The target is the putative ubiquitin thioesterase Otu1 from Schizosaccharomyces pombe.

Target sequence: MSSLRLRLKYENQSAVETVEANATVGSFLDLVAAKFSLPRNSIALKFGFPPQDIPLVNSDVPLSTLVSSGQQILVLKNAATSFSTNEPAKPPIPNAATKPTFPPQTEISNPPAVSHQSKNTSQDPPYVSTPIGDIALRVMPDDNSCLFRALSKPLGFSPYELREIVANQVLSNPDIYSTAILGKPSIEYASWIRKETSWGGYIELSILSSHFGVEICSVDVKTGRVDSYNPQPATGQRTYIVYSGIHYDLAALAAVLWDTDVDVVLFDASDVTITPYVQQLASLLKNMHYYTDTASFSIRCTICGTGLVGEKDATAHALATGHTQFGEY

Starting nanobody, numbered sequentially along the chain: DVQLVESGGGLVQPGGSLRLSCAASGFTFSHYNVGWFRQAPGKEREFIGAIAYGGSYTYYADSVKGRFTISRDNSKNTLYLQMNSLRPEDTAVYYCAKDRETSFEWRSPHAYDYWGQGTLVTVSS

Here is the predicted structure of the unmutated complex.
């Protein structure tokens, strides 16, 4: 039986809770009320970015239909009027401690025996064949900029520039990007996200989606869940990234598997056929164990976002990196 | 105009060391990943290593791991390659390169849009 591992944030307190995948909104609300000693009727729960209300009126709804494992749930006292969005569940909060690295595919269904220029190695990326062509994984370098590198091609800006866009949006909208949402003041968050060692997550995805007007769909390798970041206003374009628990890669329609210059990385947002194809790619990756199981993490480095399993891992991380600030995952 | 100028090449005995420099101009150096490649006579251009725009991440080909070190000084717009324990098979023209704005394939020469003219390194007894 699968479970959801959620980070609860209430003011300056946080807790990691593991709930059964079939837990209801109502049972979760009871757990939150007990955890933070709050009156049940004074609690509002929000998730994602921008923060969206978890609908509490339908307490029998399974929580897993609204949120994903690894996500942060914002707990508020004195329930606010609803915010203006009813968006789908958001992806888990990313963690960069140990990234799955998918080796170059060495010979699974090697498609072309073509008289092209041979290189020292002929390696295909992971891909699935579909009626519209090959949907391939474009693996990002193994570092903490992977979200920004994956979005660089579809959005047309370097990882440096994408980080600057995020930082500027955070600074220009401090009422939206408060300490409660960011985990630190907006000025500090902006400085932090500008560093190439800072791992991006759902806040960055939401900001970039809205800034460019491009829907960003994150497809989780382990669960197959799709989390969509829907811009306002929208250009009618969509891009797909693949989330493996601590790493983001790009999904592309590859006319030539070894030539990323001819990839299609932006799709018509109204084309309902593409998402299932990317989910087929995610299923292939799941069978190859191309994911990190974040449900076992109990703590996170607040400096780099790395997920850790306890005091021993935290000590080793501090010795290796010099980072000594930790919070619950 | 974008310019990359390598220097520091020369003749060295096996087991020796060299330090190459690459002076960059015509772009904001600190915004881009940069890399080192080499080309031996009659062979294709070979990836040596790359360094991320802020200097925090370095990547190396297996053939040079442990012997070569890439660094950058963004205040001087300069990329460096420290080569130790040199071997005759390290003989090549060494090139520095600037990545494309939206590339993610840092091991491929195709990921780079501007190249230096190269500096010759000869390792011979």

All structures and binding outcomes here are computer predictions, not measurements.

## Mutant 1: His31Phe + Ala52Asn

In the starting nanobody, our first reference, CDR1 residue His31 rests against target Tyr160 and hydrogen-bonds to it. Ala52 in CDR2 only grazes target Arg149 and Glu196.

The double mutant ranks far worse, and the model cannot place it reliably. Phenylalanine cannot make histidine's hydrogen bond, and asparagine needs more room than alanine, so either substitution could be responsible.

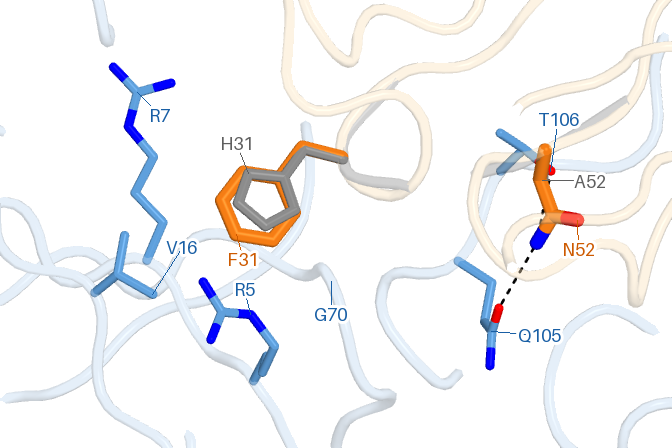
His31Phe + Ala52Asn, with the old binder overlaid on the new pose, old side chains gray, new ones orange, and target residues including Arg5, Arg7 and Gln105 blue. In every panel, a dashed line is a polar contact in that particular model; the text counts only contacts that most of the models share.

## Mutant 2: Asn33Trp + Glu105Asn

Asn33 in CDR1 lightly touches target Arg149, while Glu105 in CDR3 leans on target Thr260 and hydrogen-bonds to it.

This pair also ranks far worse, with no dependable binding geometry. Tryptophan may be too bulky, or the shorter asparagine may fall short of the threonine, but the two effects cannot be separated.

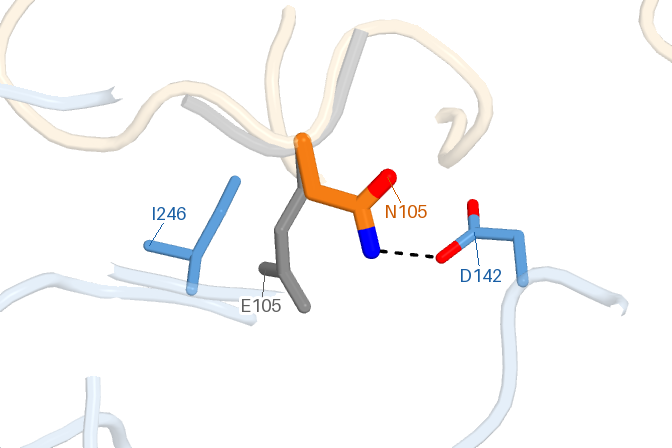
Glu105Asn, overlaid in the new pose, with target Asp142 and Ile246.

## Mutant 3: Trp106Val

Trp106 in CDR3 lies against target Pro141, a common pairing of an aromatic ring with proline.

With valine, the design ranks worse. Val106 still touches the proline and picks up target Ile93 and Pro94, but the binder shifts and loses hydrogen bonds to target Arg163 and Asn144. The broad tryptophan ring probably helps hold the nanobody in position.

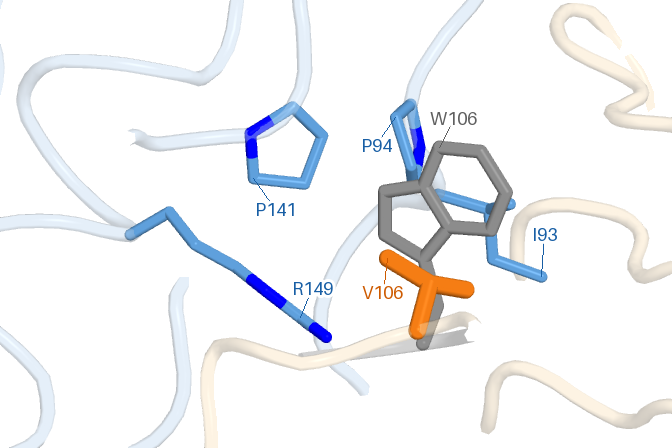
Trp106Val, overlaid in the new pose, with target Ile93, Pro94 and Pro141.

## Mutant 4: Gly54Asp

Gly54 belongs to a run of CDR2 residues whose backbones hydrogen-bond to target Glu196.

Aspartate here ranks far worse, leaving no trustworthy complex to inspect. Repulsion from the glutamate is one possible cause; another is that the loop cannot accommodate a side chain here.

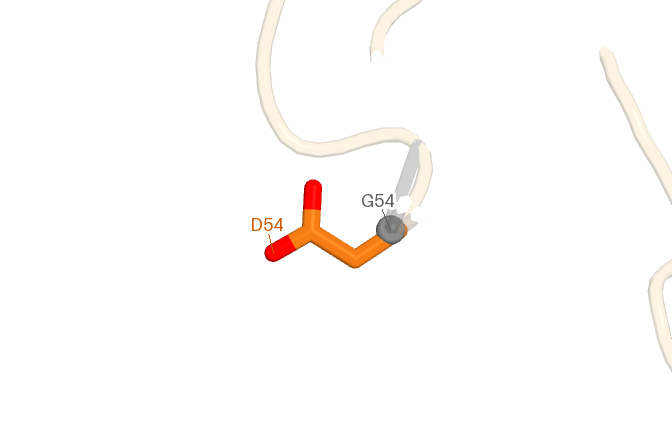
Gly54Asp, overlaid in the new pose, with no target residue near enough to draw.

## Mutant 5: Gly54Lys

This substitution puts a positive charge at the same glycine, beside target Glu196.

Again the mutant ranks far worse and has no reliable placement. Since both charges fail, the likelier explanation is shape: glycine's small size or backbone freedom may let the loop wrap around the glutamate.

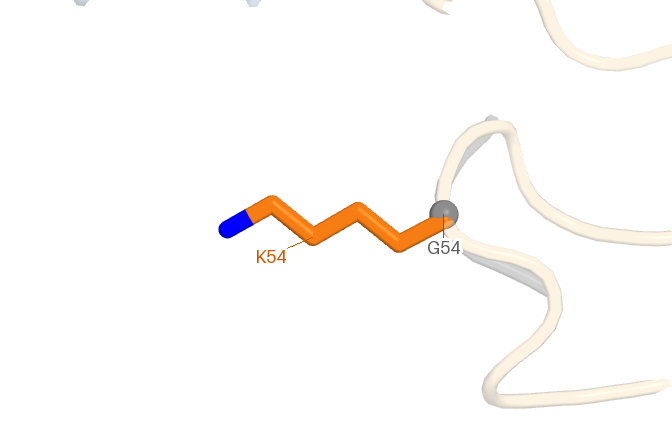
Gly54Lys, overlaid in the new pose, with no target residue within drawing range.

## Mutant 6: Ala52Ser + Glu101Gly

The binder's Ala52 sits just within reach of target Arg149 and Glu196. Glu101 in CDR3 contacts target Ser158 and lies near another negative charge, target Glu161.

The combination ranks better and becomes the reference. Ser52 hydrogen-bonds to target Glu196, while Gly101 only skims the surface. The binder shifts, giving up the salt bridge from its Arg100 to target Asp261. The added hydrogen bond, relief of charge repulsion, or both may explain the gain.

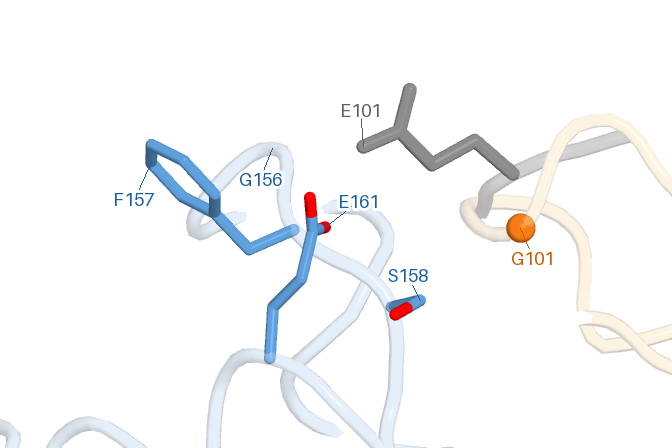
Glu101Gly with target Gly156, Phe157, Ser158 and Glu161.

## Mutant 7: Phe104Tyr

Phe104 in CDR3 nestles among target Arg138, Met140 and Thr260.

Tyrosine ranks better and is carried forward. It keeps those contacts, adds target Arg149, Lys153 and Leu250, and hydrogen-bonds to target Asp263. The hydroxyl plausibly supplies a polar anchor while the ring preserves the packing. The pose also moves, bringing binder Asp99 into a salt bridge with target Arg149, so the benefit may not be purely local.

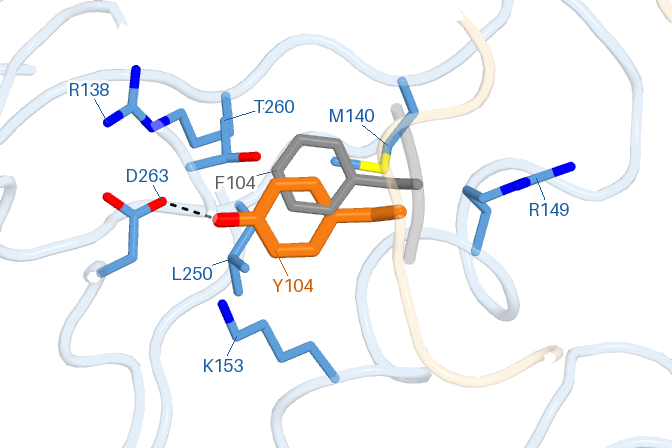
Phe104Tyr with target Arg138, Met140, Lys153, Leu250 and Asp263.

## Mutant 8: Gly101Gln

The binder's Gly101 makes only glancing contact with target Ser152, Phe157, Ser158 and Pro159.

The ranking is essentially unchanged, so glycine stays. Gln101 settles against target Ser158 and Pro159, and its backbone hydrogen-bonds to target Arg149, but neighboring binder Thr102 loses contacts. Tolerance of glutamine, a neutral counterpart of glutamate, suggests that any problem with the original residue lies in its charge.

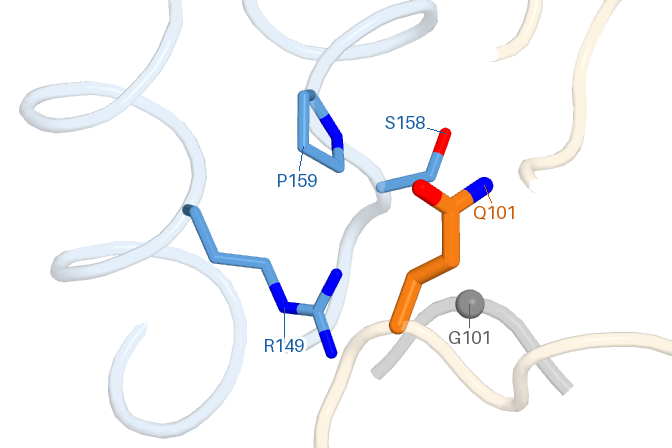
Gly101Gln with target Arg149, Ser158 and Pro159.

## Mutant 9: Asn33Ser

The binder's Asn33 still only brushes target Arg149.

Serine ranks about level with the reference and is not kept. It does hydrogen-bond to the arginine, but a neutral hydrogen bond may do little more than replace the ones both partners would make with water.

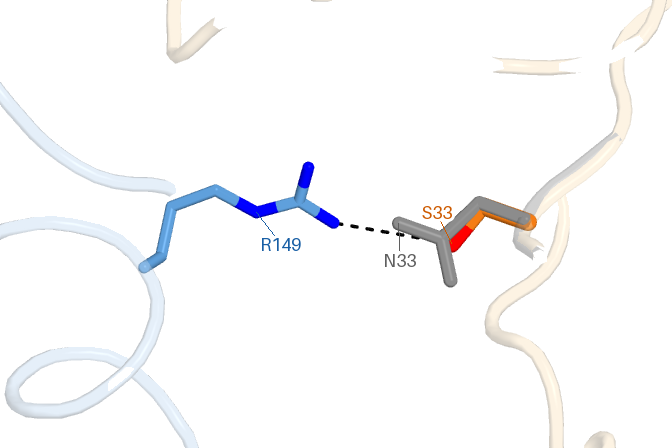
Asn33Ser, overlaid in the new pose, with target Arg149.

## Mutant 10: Gly101Tyr

An aromatic ring now replaces binder Gly101, which hardly touches target Ser152 and the stretch from Phe157 to Pro159.

The result ranks worse. Tyr101 presses against this patch and hydrogen-bonds to the backbone of target Gly156. However, the binder moves: its His31 loses the hydrogen bond to target Tyr160, and its Thr102 leaves target Gly156 and Phe157. The ring seems to gain contacts by displacing others.

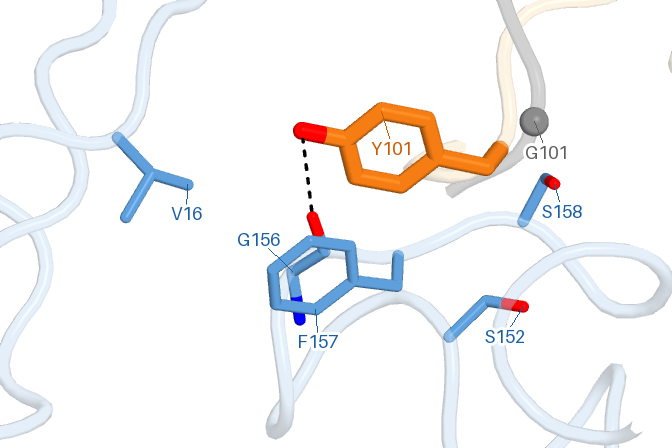
Gly101Tyr, overlaid in the new pose, with target Ser152, Gly156, Phe157 and Ser158.

## Mutant 11: Asn33Asp

This substitution gives binder Asn33, at the fringe of target Arg149, a negative charge with little change in shape.

It ranks better, giving a new reference. Asp33 forms a salt bridge with the arginine, while binder Asp99 and Ser103 lose their bonds to it. Because serine's hydrogen bond brings no gain, a compact, well-placed charge is probably what counts.

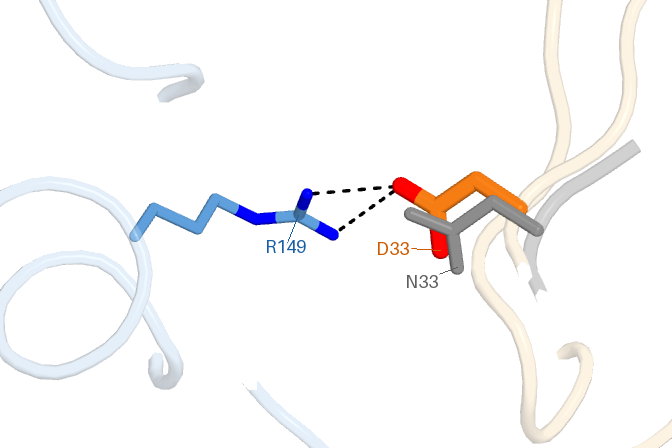
Asn33Asp with target Arg149.

## Mutant 12: His31Phe + Tyr59His

The binder's His31 touches and hydrogen-bonds to target Tyr160. Tyr59 in CDR2 contacts target Pro141 and Asp143, hydrogen-bonding to the latter.

Together the substitutions rank worse. Phe31 keeps the packing but loses the hydrogen bond. His59 retains target Pro141 but trades Asp143 for Thr106 and the backbone of Glu107. Either lost hydrogen bond could matter, as neither substitution is tested alone.

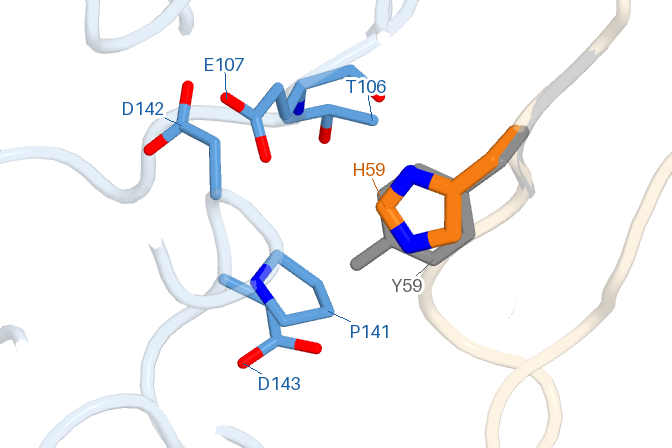
Tyr59His, overlaid in the new pose, with target Thr106, Glu107, Pro141 and Asp143.

## Mutant 13: Tyr53Val

Tyr53 in CDR2 lies against target Tyr160 and Glu196 and hydrogen-bonds to target Arg163.

The valine mutant ranks worse. It still contacts the glutamate, with a backbone hydrogen bond, but loses the other two partners. Spanning this patch appears to need tyrosine's reach and hydroxyl.

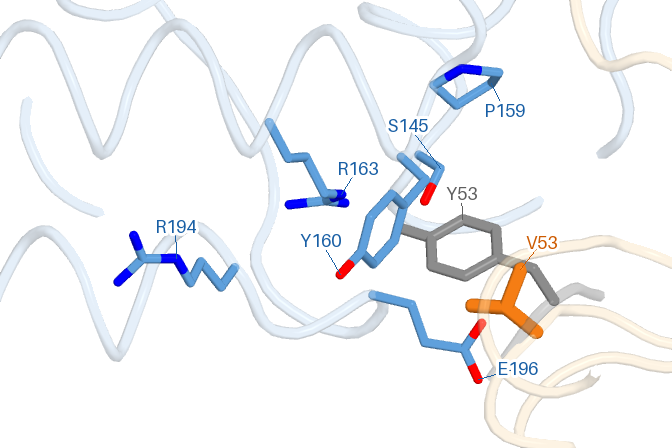
Tyr53Val with target Tyr160, Arg163 and Glu196.

## Mutant 14: Thr102Tyr

Thr102 in CDR3 sits against target Gly156 and Phe157.

Tyrosine makes no real difference to the ranking, and the reference stands. Tyr102 contacts target Ser152 and Lys153 instead, apparently an even trade.

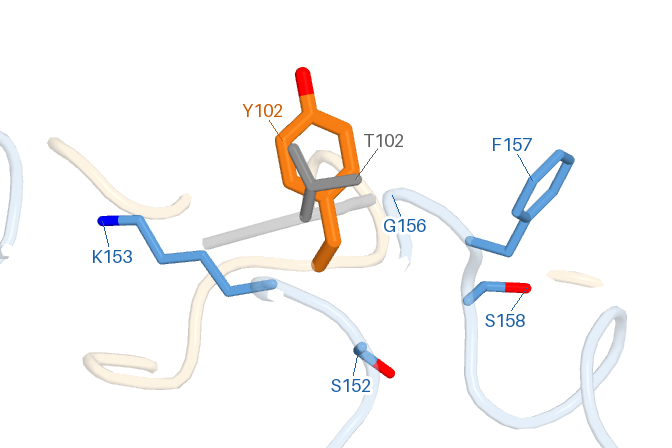
Thr102Tyr with target Ser152, Lys153, Gly156 and Phe157.

## What the predictions favor

The best design is mutant 11, carrying Asn33Asp + Ala52Ser + Glu101Gly + Phe104Tyr. It ranks far better than the start, and its interface is confidently predicted.

Final sequence: DVQLVESGGGLVQPGGSLRLSCAASGFTFSHYDVGWFRQAPGKEREFIGAISYGGSYTYYADSVKGRFTISRDNSKNTLYLQMNSLRPEDTAVYYCAKDRGTSYEWRSPHAYDYWGQGTLVTVSS

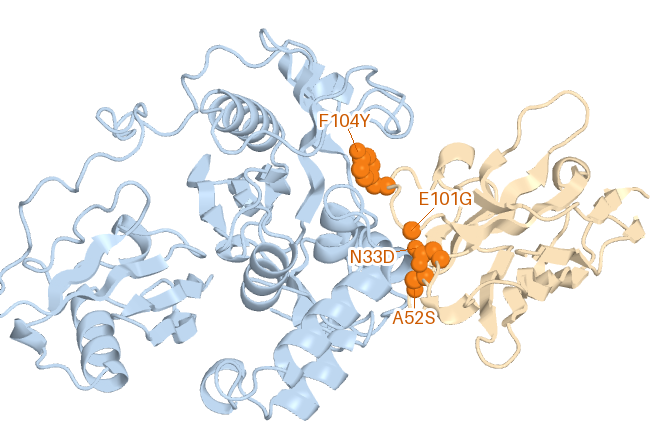
The whole final complex, with the target pale blue, the binder pale orange and side chains that differ from the start as orange spheres.

The predictions favor a binder that gives Otu1's charged residues well-fitted partners. Target Arg149 is best met by a short acidic side chain at binder position 33. At position 104, tyrosine combines aromatic packing with a hydrogen bond to target Asp263. Target Glu196 is held by Ser52 and the backbone of residues 54 to 56 in CDR2, with glycine preferred at 54. Position 101 suits neutral glycine or glutamine, although the gain from Glu101Gly cannot be separated from that of Ala52Ser.

Rings carry much of the remaining interface. Binder Tyr53 spans target Tyr160 and Arg163, binder Trp106 covers target Pro141, and the binder's untested Tyr57 lies along target Asp143 and Asn144. Paired substitutions also suggest keeping the hydrogen bonds of binder His31 and Tyr59.

For predicted binding, avoid charged side chains at 54, shrinking the aromatics at 53 or 106, and a bulky ring at 101, whose new contacts come at the expense of existing ones.